Interviewer: What is the target, and where does the nanobody sit?

Designer: It is a WYL domain-containing protein from Clostridiaceae, possibly just one domain of it. The site consists mostly of strands, with a helical stretch near the N-terminus. All structures and outcomes here are computed predictions, not measurements.

Interviewer: Each chain is numbered sequentially. The target is: MYPQDYRRPCEVISYYKEGKVYPLKFRFYSVENAAYYVYEVEKIYYVLEEHSNGLTEKTFFVRGKRKRLKERHALYLDPRHKSWWILT

The starting nanobody is: QVQLVESGGGVVQPGRSLRLSCAASGFTLSKYWMGWYRQAPGKQRELVAYIYPGDFEERYADSVKGRFTISRDNSKNTMYLQMNSLKPEDTAVYYCARIPLGLSGSNYWGQGTQVTVSS

Structure prediction before any mutation:
Amino acid sequence: MYPQDYRRPCEVISYYKEGKVYPLKFRFYSVENAAYYVYEVEKIYYVLEEHSNGLTEKTFFVRGKRKRLKERHALYLDPRHKSWWILT
Amino acid sequence: QVQLVESGGGVVQPGRSLRLSCAASGFTLSKYWMGWYRQAPGKQRELVAYIYPGDFEERYADSVKGRFTISRDNSKNTMYLQMNSLKPEDTAVYYCARIPLGLSGSNYWGQGTQVTVSS
């Protein structure tokens, strides 16, 4: 099983600047805890872009802050549906 | 051309260590999502460890946590898997891989290197 198969839906508030998208806040639902986990993007370490079939997919490697916790997360932007996914 | 070449496999006794290497050419290894997989006889290929671009974070399968360490040497464009406290269950062909984000299909694979752990 590939790590991409473990991606879960994620909701992202993003900002456009100079034609580029930047995630500001994100949340996903934890079935195990029956709760949304909400983060503010504190830092973007790297953005990996791949080009395939005329589309550009991106993963943002970020540090998210939730209360006093700082966690590293990968936020994937699917260009076909303009949808965000998280690898937890 | 993207190429991945594994080395460092061999036959060792249980409890010993091995270090696998994956030399990359045709791309800058540190900028990509990279991983180690293994395939034992009669089993499906499984993920062992992966590392995010820029050595941001590493992740491990539960079966190898605390025993295996993934790393990179950017000056050599090479990824490593340090395997300590080896067990007979670790016997497999080990593959390094460049992991695509999603749309580009399958991993880029090396040819594999055999690791055999036996008494």

What does mutating the binder's tyrosine 52 to phenylalanine do?

Designer: Predicted affinity is lower. In CDR2, Tyr52 rests against target Phe61. Without its hydroxyl no reliable pose emerges, which that contact doesn't explain.

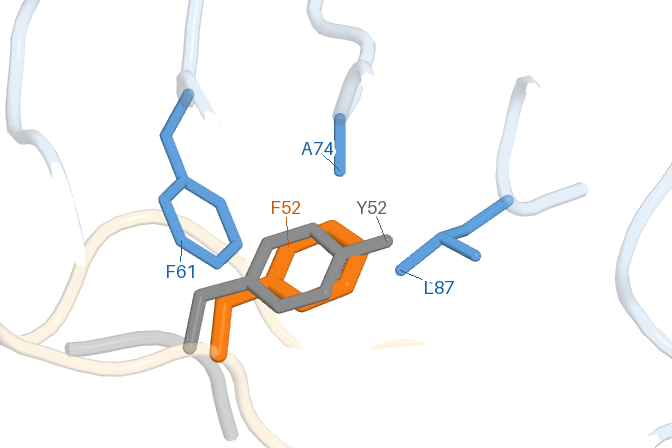
Tyrosine 52 to phenylalanine, with the old side chain gray, the new one orange, and target Phe61, Ala74 and Leu87 blue. Only one of the repeated predictions is pictured each time, with dashes for its possible hydrogen bonds; only those that persist from model to model count as bonds in the text.

Interviewer: And leucine 103 to phenylalanine, in CDR3?

Designer: The predicted effect is negative. Leucine lies against target Leu55, Glu57, Pro79 and Arg80. A ring may fit poorly in this arrangement, though the mutant's placement is uncertain.

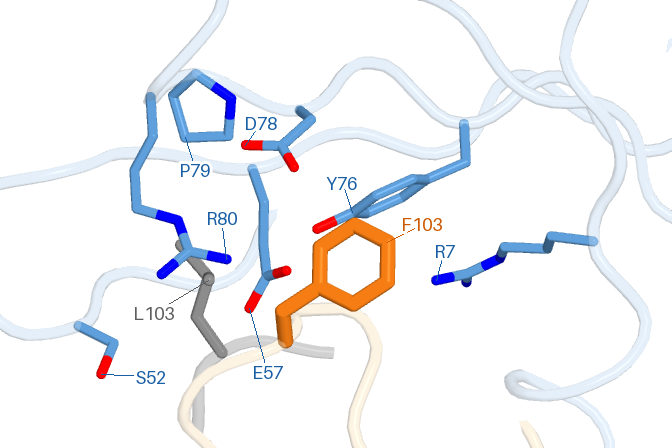
Leucine 103 to phenylalanine, overlaid on the earlier pose, near target Glu57, Pro79 and Arg80.

Interviewer: What about tyrosine 50 to isoleucine, tyrosine 52 to histidine, proline 100 to asparagine and glycine 102 to arginine?

Designer: Predicted affinity is much lower, with no dependable pose. In the baseline, the tyrosines touch target Pro3 and Phe61, while the proline and glycine make backbone hydrogen bonds to target Gln4 and Glu57. No single mutation can be blamed.

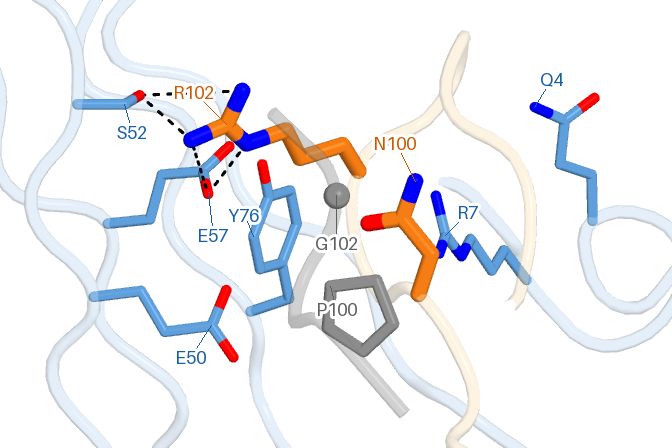
Glycine 102 to arginine and proline 100 to asparagine, near target Gln4 and Glu57.

Interviewer: Tryptophan 33 to leucine, in CDR1?

Designer: Predicted affinity is higher, making this the baseline. Tryptophan touches target Pro3, Gln4 and Leu87; leucine keeps only Pro3. The smaller side chain may let CDR3 settle differently: binder Leu101 trades packing against target Glu50, Glu57 and Lys58 for hydrophobic Phe61, and binder Gly102 gains a backbone hydrogen bond to target Glu50.

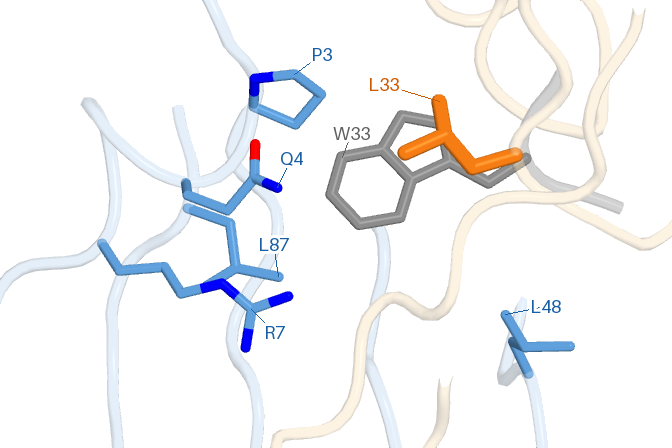
Tryptophan 33 to leucine, near target Pro3, Gln4 and Leu87.

Interviewer: Leucine 33 to serine, tyrosine 52 to phenylalanine, glutamate 58 to threonine and isoleucine 99 to leucine?

Designer: The predicted effect is strongly negative, and the mutant can't be placed confidently. Serine may be too small and polar to replace leucine against target Pro3, and phenylalanine cannot make Tyr52's hydrogen bond to the target's Leu87 backbone. Either could contribute.

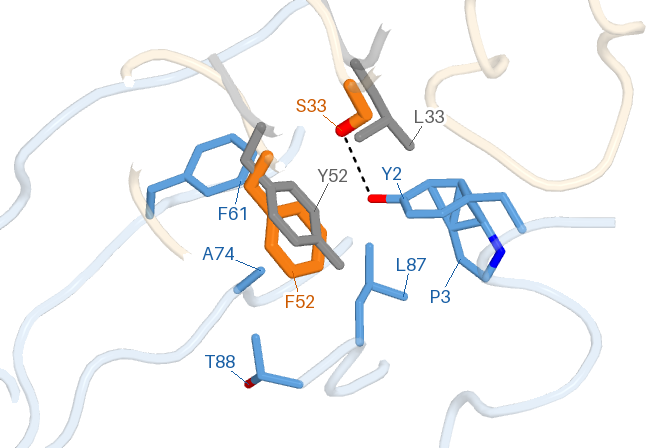
Tyrosine 52 to phenylalanine and leucine 33 to serine, near target Pro3, Phe61 and Leu87.

Interviewer: How about lysine 31 to asparagine, tyrosine 52 to phenylalanine, glutamate 58 to threonine and serine 106 to tyrosine?

Designer: This mutant has lower predicted affinity. Asn31 still contacts target Tyr46, and binder positions 58 and 106 make no lasting contact. Phe52 keeps target Phe61 but loses the Leu87 bond, and binder Leu47 leaves target Tyr2. Those losses may matter.

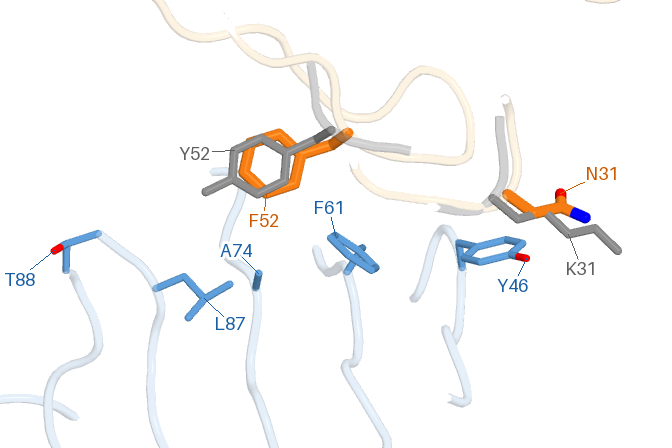
Tyrosine 52 to phenylalanine and lysine 31 to asparagine, near target Tyr46, Phe61 and Leu87.

Interviewer: And leucine 33 to phenylalanine?

Designer: Its predicted effect is negative. The ring keeps target Pro3 and adds Phe61, but binder Leu101 and Leu103 lose backbone hydrogen bonds to target Arg7 and Tyr76. Bulk here seems to unsettle CDR3.

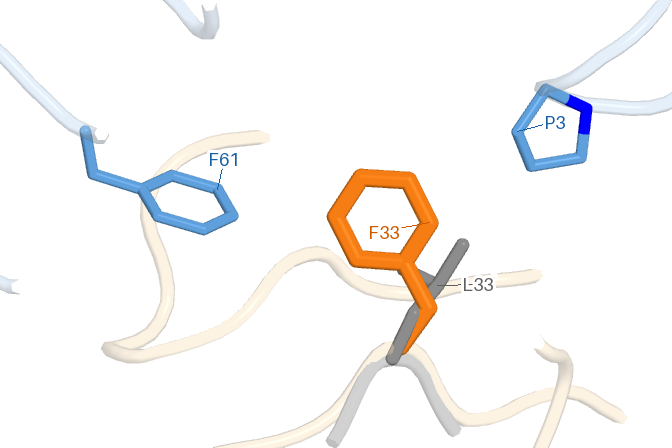
Leucine 33 to phenylalanine, near target Pro3 and Phe61.

Interviewer: Tyrosine 32 to histidine, tyrosine 52 to aspartate, phenylalanine 56 to isoleucine and leucine 101 to tryptophan?

Designer: Predicted affinity is far lower, and the pose is unresolved. The original residues cover target Tyr45, Leu48 and Phe61. Adding charge and reshaping side chains plausibly spoils the fit to that hydrophobic surface.

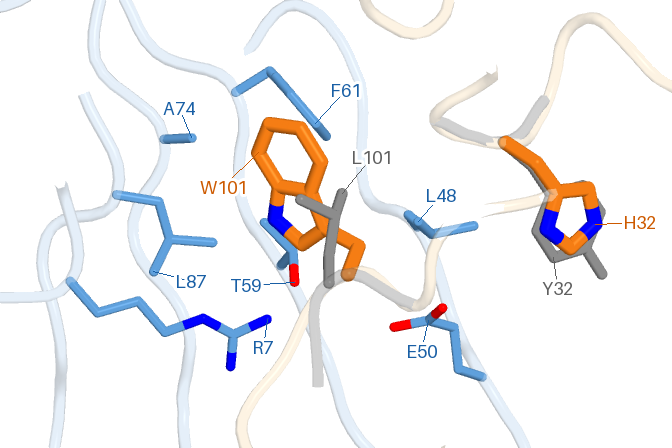
Leucine 101 to tryptophan and tyrosine 32 to histidine, overlaid on the earlier pose, near target Leu48 and Phe61.

Interviewer: Leucine 33 to phenylalanine, proline 100 to glutamate, leucine 101 to tyrosine and glycine 102 to glutamine?

Designer: Together they have a large negative predicted effect, leaving no trustworthy pose. Binder Leu101 and Gly102 make backbone hydrogen bonds to target Glu50. Replacing rigid proline and flexible glycine may distort the loop that presents them.

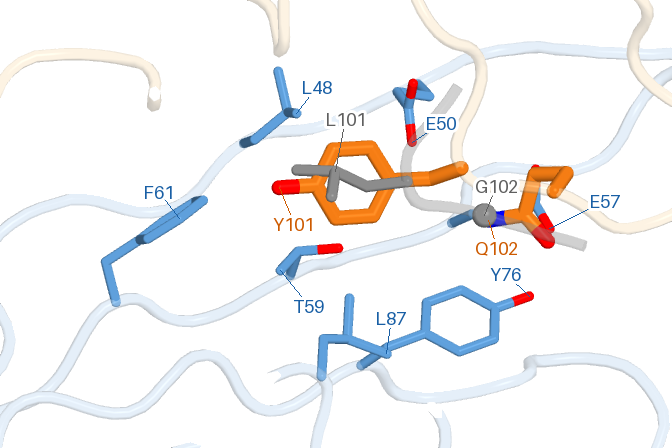
Leucine 101 to tyrosine and glycine 102 to glutamine, overlaid on the earlier pose, near target Leu48 and Glu50.

Interviewer: What of lysine 31 to arginine, tyrosine 32 to leucine, phenylalanine 56 to leucine and leucine 103 to isoleucine?

Designer: Predicted affinity is much lower. The original residues meet target Tyr46, Leu48, Phe61 and Tyr76, respectively. Shape may matter even where charge or hydrophobicity is preserved, but there is no reliable pose to check.

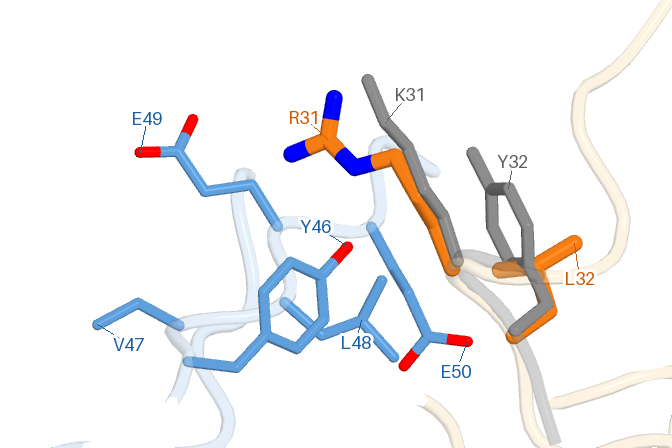
Lysine 31 to arginine and tyrosine 32 to leucine, overlaid on the earlier pose, near target Tyr46 and Leu48.

Interviewer: What does leucine 103 to phenylalanine do on this baseline?

Designer: The predicted effect is positive, and it carries forward. Here Leu103 already lies against target Arg7 and Tyr76. Phenylalanine keeps those contacts and reaches hydrophobic Trp85 and Leu87 too. The loop's different seating with binder Leu33 probably explains why the same mutation now helps.

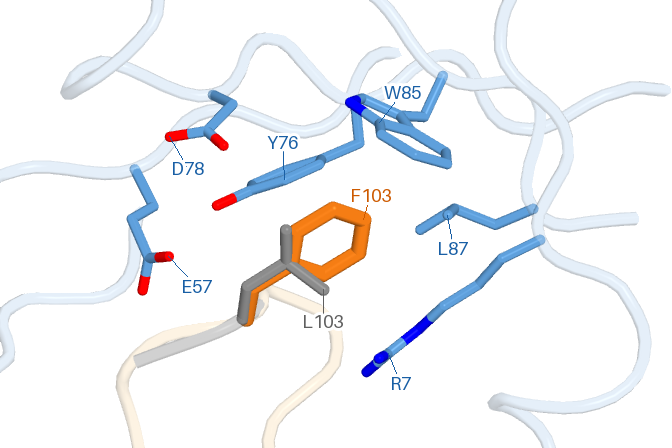
Leucine 103 to phenylalanine, near target Arg7, Tyr76, Trp85 and Leu87.

Interviewer: Tyrosine 50 to phenylalanine, proline 53 to serine, phenylalanine 103 to serine and serine 104 to arginine?

Designer: Predicted affinity is far lower, without a credible pose. The mutant gives up the Phe103 ring, the proline against target Tyr46 and Phe61, and hydroxyls that bond to target Met1 and Glu57. Their effects can't be separated.

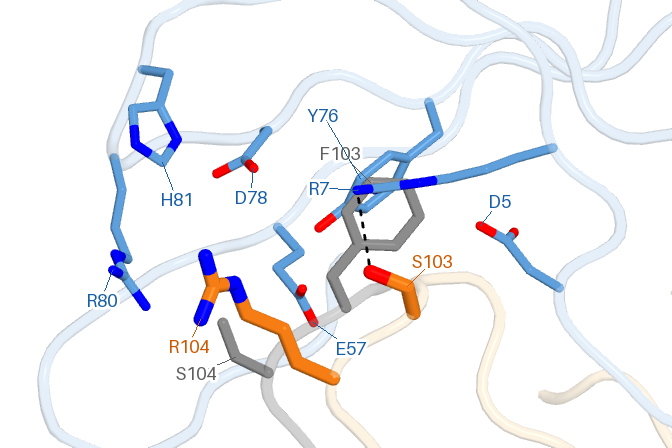
Phenylalanine 103 to serine and serine 104 to arginine, near target Arg7, Glu57 and Tyr76.

Interviewer: And tyrosine 52 to phenylalanine alone, now?

Designer: The predicted effect is strongly negative. The ring moves from target Thr88 to Phe61 and Leu87, while binder Leu47, Tyr50 and Arg59 lose interactions with target Tyr2, Met1 and Tyr6. A looser hold on the N-terminal stretch may outweigh the new packing.

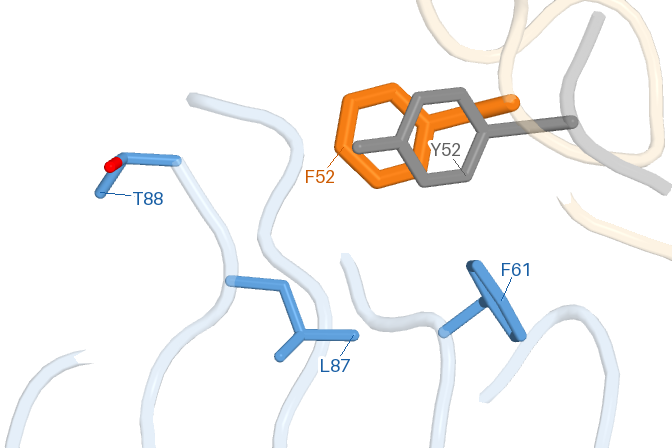
Tyrosine 52 to phenylalanine, near target Phe61, Leu87 and Thr88.

Interviewer: Tyrosine 52 to phenylalanine, glycine 54 to asparagine, isoleucine 99 to leucine and serine 106 to tyrosine?

Designer: Predicted affinity is higher, and all four enter the baseline. The pose shifts, with Phe52 leaving target Thr88 for nonpolar Phe61, Ala74 and Leu87. Where Ile99 only grazes target Glu50, Leu99 meets target Tyr6, as do binder Leu33 and Tyr50. Asn54 just brushes target Tyr46, and Tyr106 has no steady partner. The grip around Tyr6 may make Phe52 acceptable, but the credit belongs to the combination.

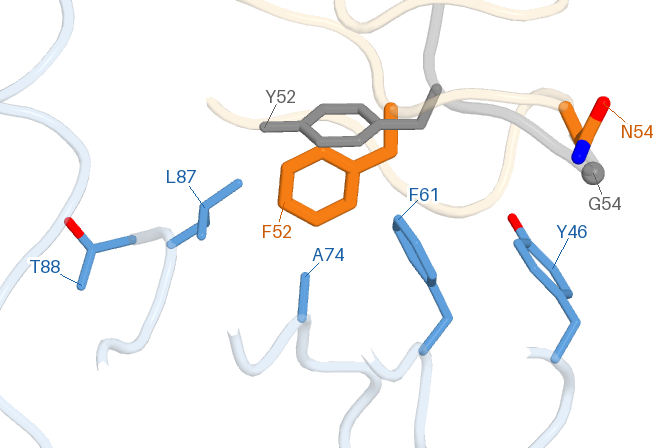
Tyrosine 52 to phenylalanine and glycine 54 to asparagine, near target Tyr46, Phe61, Ala74 and Leu87.

Interviewer: Phenylalanine 56 to valine, in CDR2?

Designer: That gives much lower predicted affinity. The ring spans target Tyr45, Tyr46, Phe61, Val62, Arg72 and His73. Valine keeps only Tyr46 and Phe61, and the backbone hydrogen bond to Arg72 disappears. It appears too short for this broad patch.

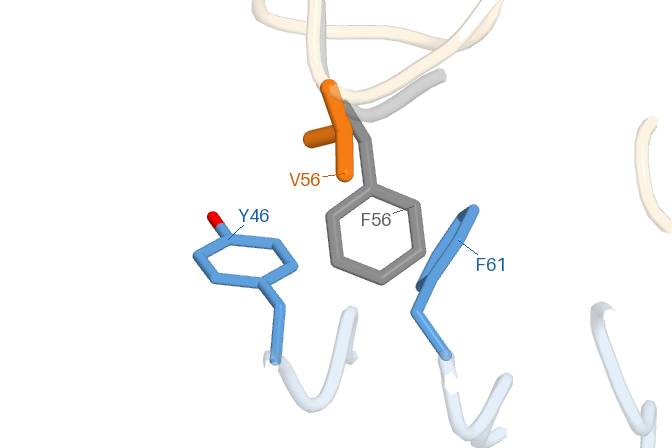
Phenylalanine 56 to valine, with the old binder overlaid on the new pose, near target Tyr46 and Phe61.

Interviewer: Asparagine 54 to valine, leucine 99 to phenylalanine, proline 100 to tryptophan and asparagine 107 to valine?

Designer: The predicted effect is large and negative. In a shifted pose, Val54 meets target Tyr46, and Trp100 reaches target Leu48, Glu50 and Glu57. But binder positions 33, 50, 99 and 100 all release target Tyr6, which may cost more than the new contacts provide.

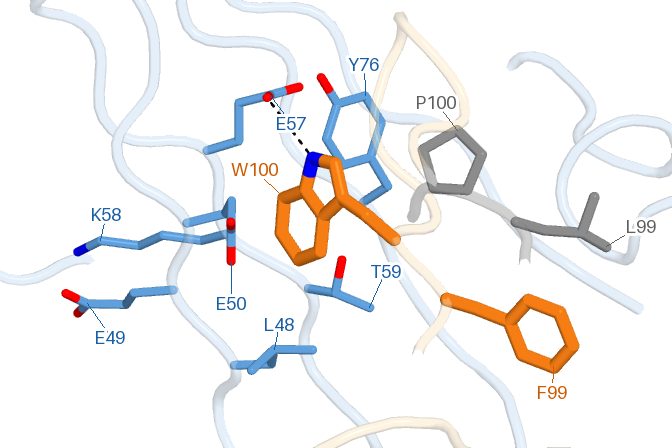
Proline 100 to tryptophan and leucine 99 to phenylalanine, near target Leu48, Glu50 and Glu57.

Interviewer: Which design is best overall?

Designer: The one carrying Leu33, Phe52, Asn54, Leu99, Phe103 and Tyr106. Its interface is confidently modelled, with predicted affinity far higher than at the start: QVQLVESGGGVVQPGRSLRLSCAASGFTLSKYLMGWYRQAPGKQRELVAYIFPNDFEERYADSVKGRFTISRDNSKNTMYLQMNSLKPEDTAVYYCARLPLGFSGYNYWGQGTQVTVSS

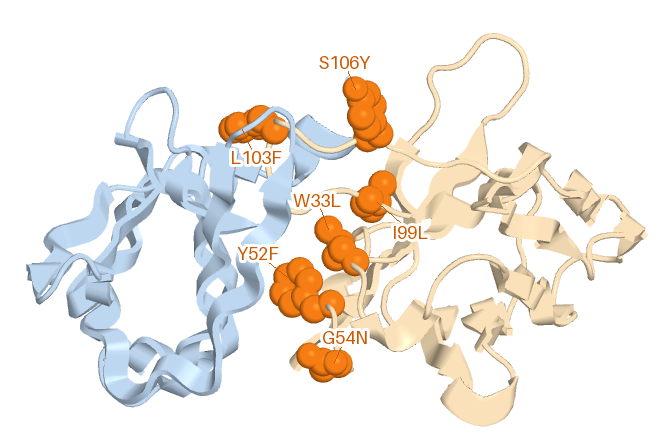
The final complex, with the target pale blue, the binder pale orange and the changed side chains as orange spheres.

Interviewer: So what does this target want from a binder?

Designer: The predictions favor hydrophobic cover around target Phe61, from binder Phe52, Pro53, Leu101 and a broad aromatic ring at 56. They favor leucines at 33 and 99, with Tyr50, around target Tyr6. In CDR3, they favor Phe103 against target Arg7, Tyr76 and Trp85, with Pro100, Gly102 and Ser104 supplying backbone hydrogen bonds.

They argue against aromatic bulk at 33, valine at 56 and wholesale changes to that loop. Context matters too: phenylalanine at 103 is favored only once Leu33 is present, and at 52 only with its accompanying mutations.